# Side-chain changes in a minibinder for the HTRA4 PDZ domain

The starting design was a 94-residue helical minibinder that set two helices against the PDZ domain of the human serine protease HTRA4.

Target: LQMLSLTVPLSEELKMHYPDFPDVSSGVYVCKVVEGTAAQSSGLRDHDVIVNINGKPITTTTDVVKALDSDSLSMAVLRGKDNLLLTVIPET

Starting binder: SRMARETFRYLWDIFRGYLVRAAERAVAAGDLEETDDPEGLTNPARRAAVDLVLDQIAQIGFFDGPNPERKRREMRRMVAGTYRDAKRAARARQ

Here is the predicted structure of the unmutated complex.
């Protein structure tokens, strides 16, 4: 799973390149979901924006890594105009 | 890694767009300086733009693996050069 922490400039550029990109300036942008991982099987996709895990706001890639300590993750993601809630069981 | 390079290839248009707009904002604000500074270390606006892009390139793992300092230095020169070219183009339009 390759990710970038969103910043105001990055979100502005992504909106210019992808007209449906969510109107947010904070969160974690998913660059690449690796095939065969828990992230893929949970329905996470490239270009999603993770904004909350287990009720906690997500703004940096460190926030996502720390959330992996949990047995299961309830991820709120933005995908274009849609808000999705995905359940991810981390691999061990 | 190969994955980091593939991710870089598709994100590069995003990073270049940011550098162009940062250079345009600098010119619009009256920052017309052009210096012989191949790594973009002295002009504050250029340094800030280059540092931001390099941090994002690092976040995707581009500098993992052998020779990370050389890779970072080479990438920094490319990023700083892209900003410089964008600034020259913006100045020419003034």

Along binder helix 1, Met3, Thr7 and Tyr10 lay on the target's strands around Gln2, Cys31 and His47. Further along, Ile14, Tyr18 and Arg21 met the target helix spanning Pro9 to His17. From binder helix 2, Gln59 and Ile60 covered target Leu4. All structures and outcomes here came from computation, with nothing measured at the bench.

## M3L and D13P

This double mutant was expected to bind more tightly than the starting design. In helix 1, Met3 had reached target Gln2, Lys32 and Val34, whereas Leu3 rested only on Gln2. Position 13 grazed target His17 as either aspartate or proline. The contacts didn't explain the gain or reveal which change mattered. Both were carried forward as the baseline, the best design so far.

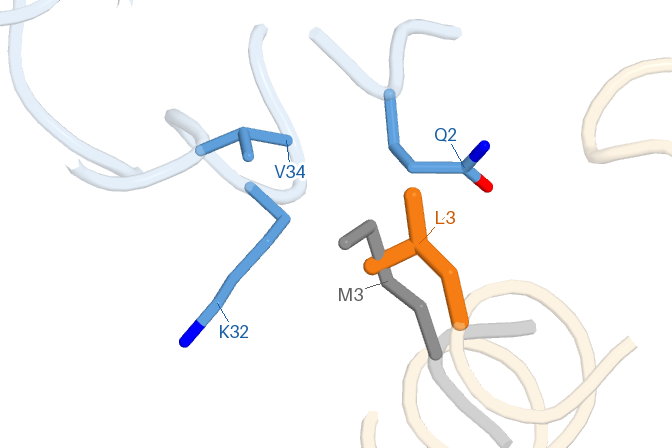
M3L beside target Gln2, Lys32 and Val34, with the old side chain gray, the new one orange and target residues blue. Only one of the repeated predictions is pictured each time, with dashes for its possible hydrogen bonds; a bond that most other predictions lack is treated as absent in the text.

## I60T

With I60T, predicted binding deteriorated against the baseline. Ile60 in helix 2 had nestled against target Leu4, but threonine only brushed Leu4 and Gln2. The smaller, more polar side chain probably covered the leucine poorly, and new packing by binder Thr7 and Leu11 didn't compensate. Ile60 stayed.

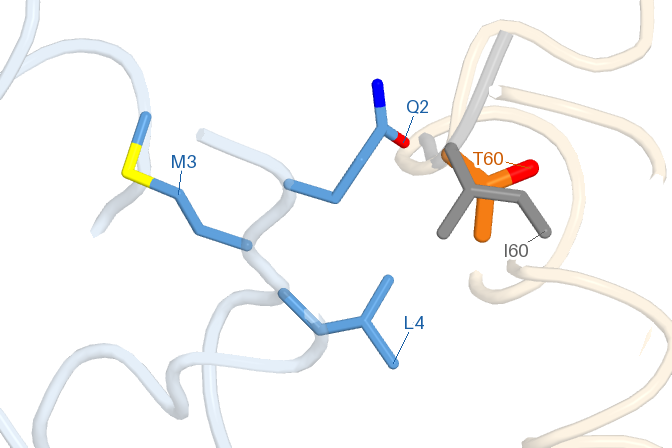
I60T near target Gln2, Met3 and Leu4.

## T7Y and Q56L

Our model estimated that this pair greatly diminished binding. In helix 1, Tyr7 reached target Lys32 but gave up threonine's hydrogen bond to Gln2, and binder Tyr10 lost its hold on target His47. In helix 2, Leu56 replaced glutamine's glancing contacts with packing against target Leu4. The lost hydrogen bonds may have mattered, though either change could have been responsible. Neither was kept.

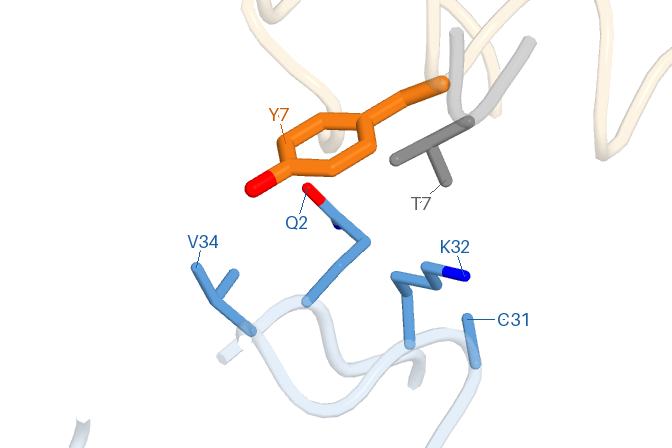
T7Y among target Gln2, Cys31, Lys32 and Val34.

## G17K

When G17K went into the binder, predicted affinity fell sharply. Gly17 in helix 1 had made only faint contact with target Glu13, and the mutant could not be placed reliably. Lysine beside glutamate looks attractive, but there may have been too little room for a long side chain. Glycine stayed.

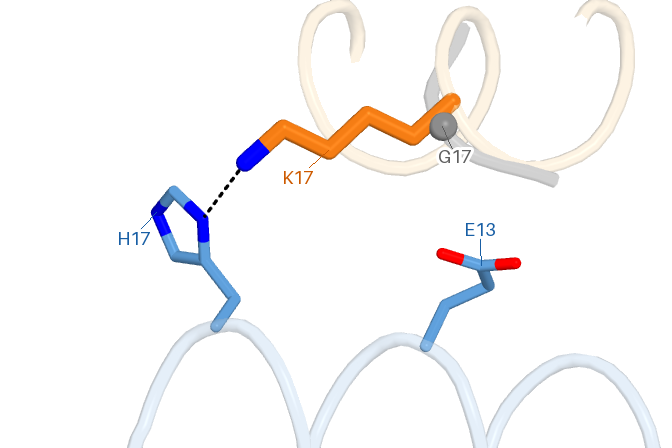
G17K beside target Glu13 and His17.

## Q56M

The Q56M mutant was predicted to bind more tightly than the baseline. Gln56 had skimmed target Leu4, Ser5, Thr7 and Leu10, while methionine settled onto Leu10. A flexible, nonpolar chain of similar length probably suited this leucine patch better than an amide. Met56 joined the baseline.

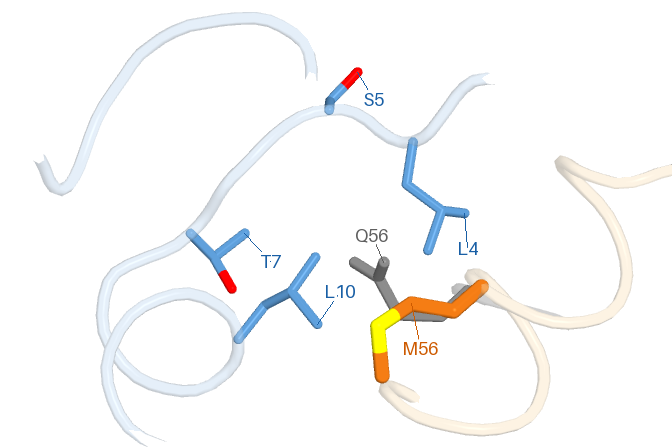
Q56M with target Leu4, Ser5, Thr7 and Leu10.

## I14W and R21I

Computed binding deteriorated severely with these two helix 1 changes, and both were dropped. Ile14 had fitted against target Leu14 and His17, while Arg21 had lain on target Met16 and formed a salt bridge with Glu13. The mutant had no dependable binding position. Crowding by tryptophan, loss of the charge pair, or both could account for that.

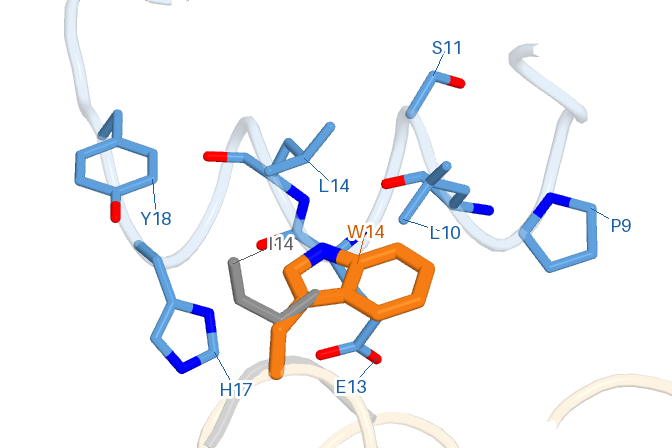
I14W laid onto the earlier design's pose, near target Leu10, Glu13, Leu14 and His17.

## R21E and Q59G

By the model's estimate, R21E with Q59G weakened binding drastically, leaving the complex's arrangement uncertain. Glutamate put a negative charge where arginine had paired with target Glu13. In helix 2, glycine removed a side chain that had covered target Leu4 and hydrogen-bonded to the Ser5 backbone. Either loss was plausibly costly, and the baseline stood.

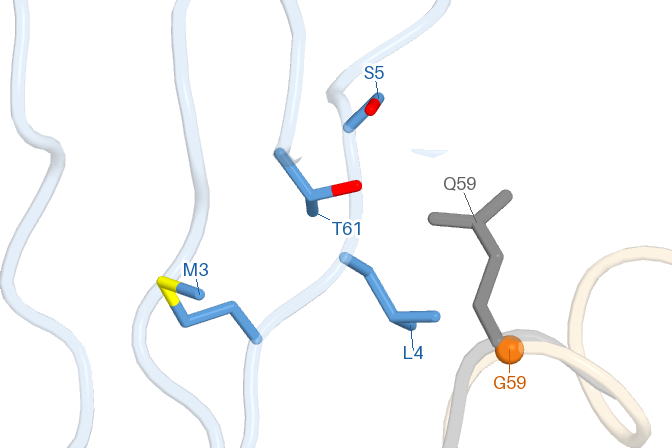
Q59G overlaid on the earlier design's pose, with target Met3, Leu4, Ser5 and Thr61.

## G17I and Q59A

Putting in G17I and Q59A made predicted affinity plunge, and no trustworthy placement emerged. Isoleucine added branched bulk near target Glu13, possibly meeting the same lack of space as lysine. Alanine could not supply Gln59's hydrogen bond to target Ser5. Their effects couldn't be separated, and neither was retained.

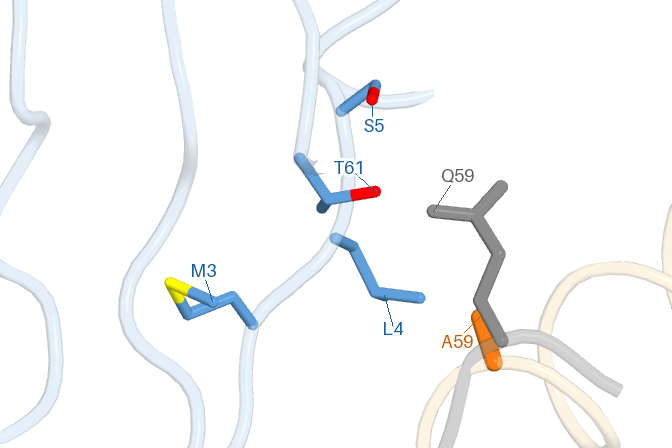
Q59A near target Met3, Leu4, Ser5 and Thr61.

## R21Y and Q59Y

The double tyrosine mutant was expected to bind far less tightly than the baseline, and was set aside. Its position on the target was too uncertain to assign contacts. Tyrosine can hydrogen-bond, but it lacks Arg21's charge for target Glu13, and its rigid ring probably couldn't copy Gln59's approach to target Ser5.

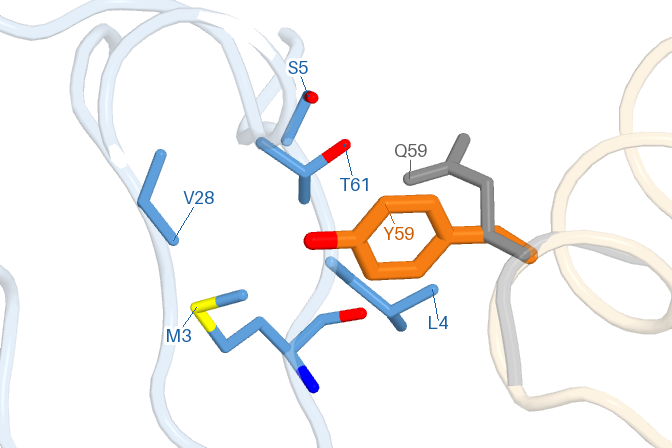
Q59Y superimposed on the earlier design's pose, with target Leu4, Ser5, Val28 and Thr61.

## F15M and R21P

Modelled binding worsened greatly with F15M and R21P, and the binder found no convincing seat. In helix 1, methionine replaced a ring that had rested on target Leu4. Proline removed the salt bridge to target Glu13 and may also have distorted the helix. The baseline kept both original residues.

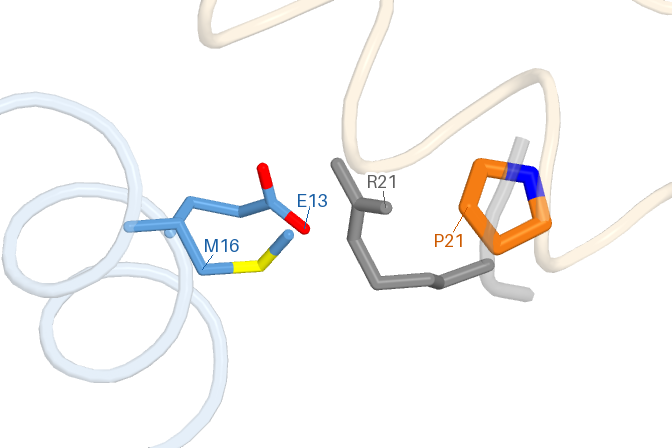
R21P beside target Glu13 and Met16.

## R21K and M56F

Our model estimated a large loss of binding for this pair. Lys21 kept the salt bridge to target Glu13 but lost Met16, and binder Tyr18 lost its backbone hydrogen bond to Glu13. Phe56 spread beyond target Leu10 onto Leu4 and Thr7. Retained charge and broader packing were evidently not enough, perhaps because lysine fitted poorly or the ring crowded the interface. Both were discarded.

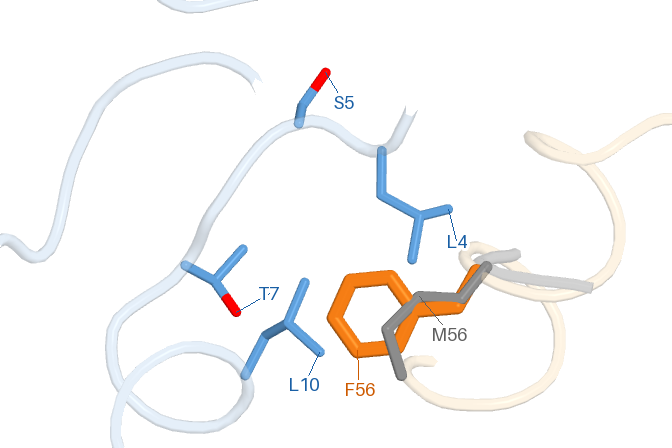
M56F with target Leu4, Ser5, Thr7 and Leu10.

## T7I

With T7I in the binder, computed affinity dropped steeply. Isoleucine touched target Gln2 and Lys32 but lacked the hydroxyl that had bonded to Gln2. Binder Leu11 and Phe15 also came off target Cys31 and Leu4, respectively. Tyrosine had lost the same bond, suggesting that this site favored a small polar residue. Thr7 stayed.

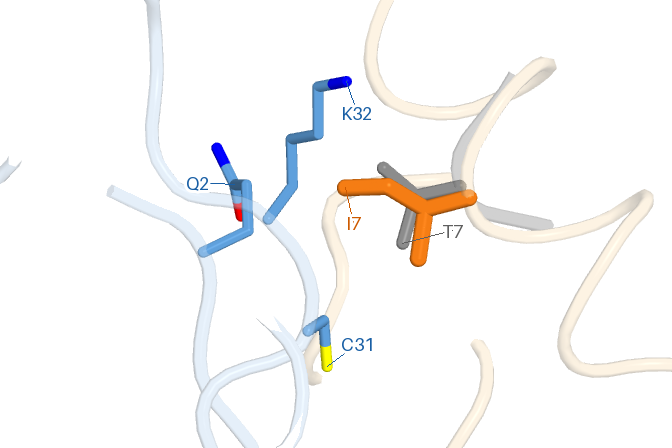
T7I near target Gln2, Cys31 and Lys32.

## Y18I

The Y18I mutant was predicted to bind far more tightly than the baseline. In helix 1, binder Tyr18 had lain against target Pro9 and Glu13, with a backbone hydrogen bond to the latter. Isoleucine gave up that bond but kept both packing partners and added target Leu10. A compact hydrophobic branch apparently fitted this end of the target helix better than the ring. Ile18 entered the baseline.

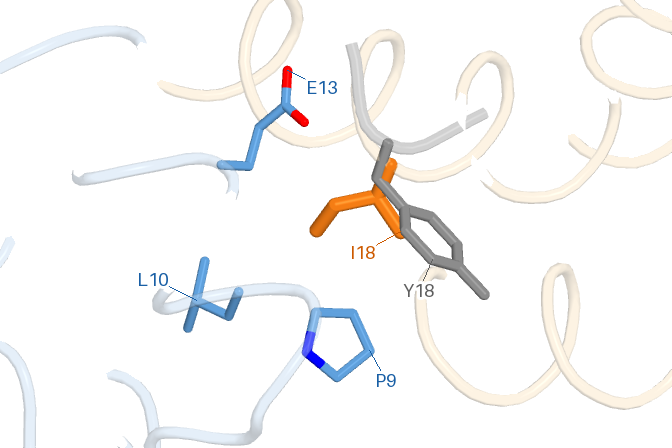
Y18I beside target Pro9, Leu10 and Glu13.

## F15Y

Predicted binding declined with F15Y relative to the new baseline. Phenylalanine had sat against target Leu4, whereas tyrosine scarcely reached it, and binder Gln59 lost a hydrogen bond to target Ser5. The added hydroxyl was probably awkward in this nonpolar spot, so Phe15 remained.

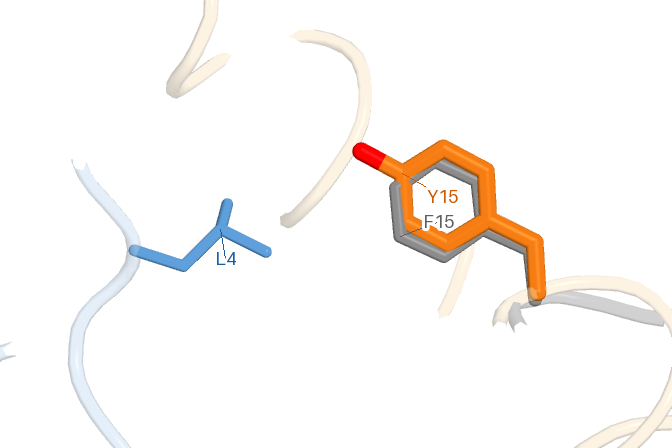
F15Y next to target Leu4.

## L11M

The model estimated that L11M left binding essentially unchanged. Leu11 in helix 1 had contacted target Cys31, and methionine reached Tyr29 as well. Meanwhile, binder Tyr10 lost its hydrogen bond to target Tyr18. The gain and loss may have cancelled, and the baseline kept leucine.

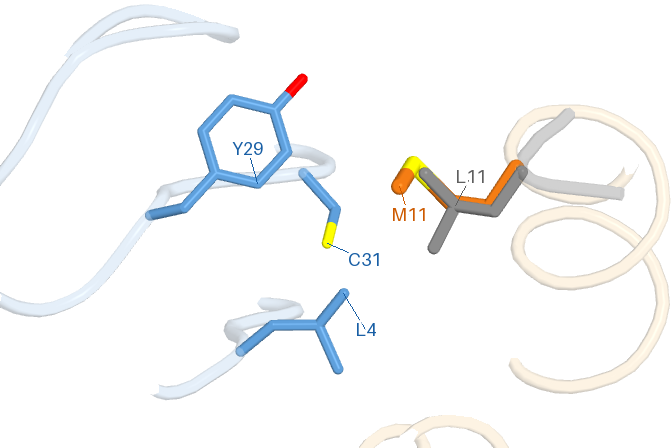
L11M with target Leu4, Tyr29 and Cys31.

## L11W

When tryptophan replaced Leu11, predicted affinity fell heavily. The ring touched target Leu4, Leu14 and Tyr29 besides Cys31. However, binder Leu3 left target Gln2 and Val34, and binder Tyr10 lost its hydrogen bond to target His47. The bulk likely nudged helix 1 out of place, and the change was rejected.

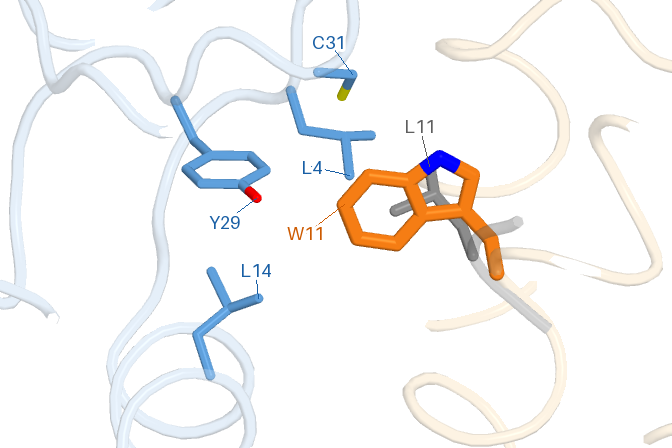
L11W among target Leu4, Leu14, Tyr29 and Cys31.

## R70E and R91K

This mutant was expected to bind about as well as the baseline. Both positions lay in helix 3, without lasting target contact before or after, which probably explains why even a charge reversal was tolerated. Neither change was adopted.

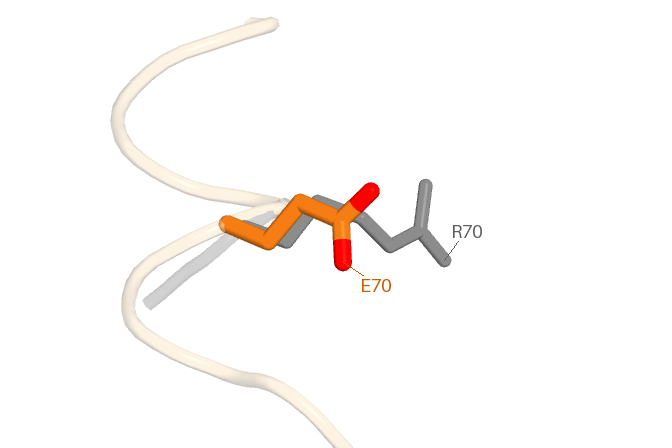
R70E, with no target residue close enough to draw.

## L11R

Computed binding deteriorated with L11R. Arginine traded leucine's packing against target Cys31 for a hydrogen bond to its backbone and a salt bridge with target Asp46. Binder Tyr10, though, lost its bonds to target Tyr18 and His47, along with its His47 packing. The new polar contacts seemingly didn't repay that disruption, so Leu11 stayed.

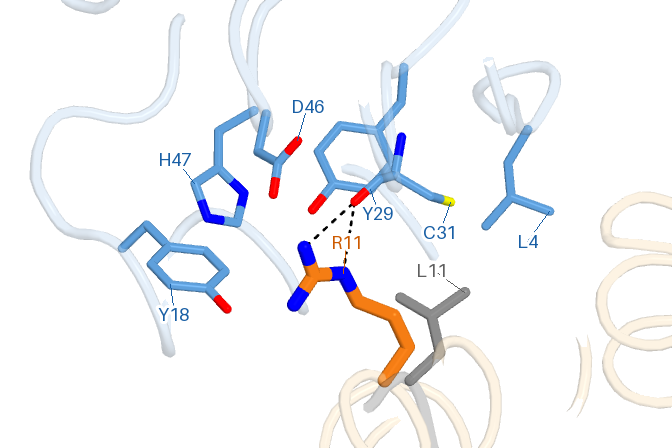
L11R near target Tyr18, Cys31, Asp46 and His47.

## M78F

Our model estimated no appreciable change in binding for M78F. Neither side chain at this helix 3 position engaged the target consistently, so a neutral result made sense. Met78 was retained.

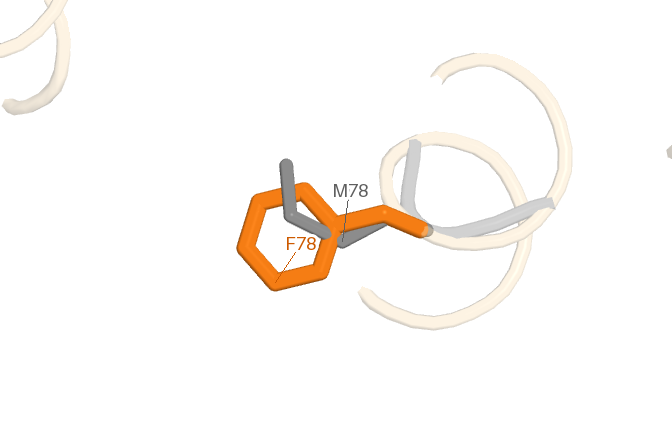
M78F, with no target residue near enough to be shown.

## The final design and what the target wants

The best design overall carried M3L, D13P, Y18I and Q56M. It had a confidently modelled interface and was predicted to bind far better than the start.

Final binder: SRLARETFRYLWPIFRGILVRAAERAVAAGDLEETDDPEGLTNPARRAAVDLVLDMIAQIGFFDGPNPERKRREMRRMVAGTYRDAKRAARARQ

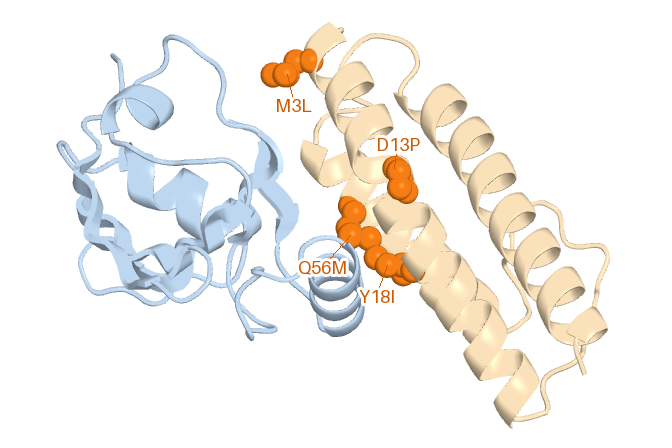
The whole final complex, with the target pale blue, the binder pale orange and side chains that differ from the start as orange spheres.

The predictions favored well-fitted hydrophobic side chains over the target's leucines. Binder Ile14 and Ile18 lay along the target helix, Met56 spanned target Leu4 and Leu10, and Phe15 and Ile60 covered Leu4. Over target Cys31, binder position 11 suited a medium nonpolar residue, either leucine or methionine.

Around that patch, they favored specific polar partners: binder Thr7 for target Gln2, Tyr10 for target Tyr18 and His47, Arg21 for target Glu13, and Gln59 for target Ser5. Thr7 had the most direct support, since Tyr10 was never varied and the other two changed only in double mutants.

They disfavored large residues at binder positions 7 and 17, added polarity at 15 and 60, and tryptophan or arginine at 11, while the helix 3 changes made little difference. Extra contacts at one position tended not to improve predicted binding when established contacts nearby were lost.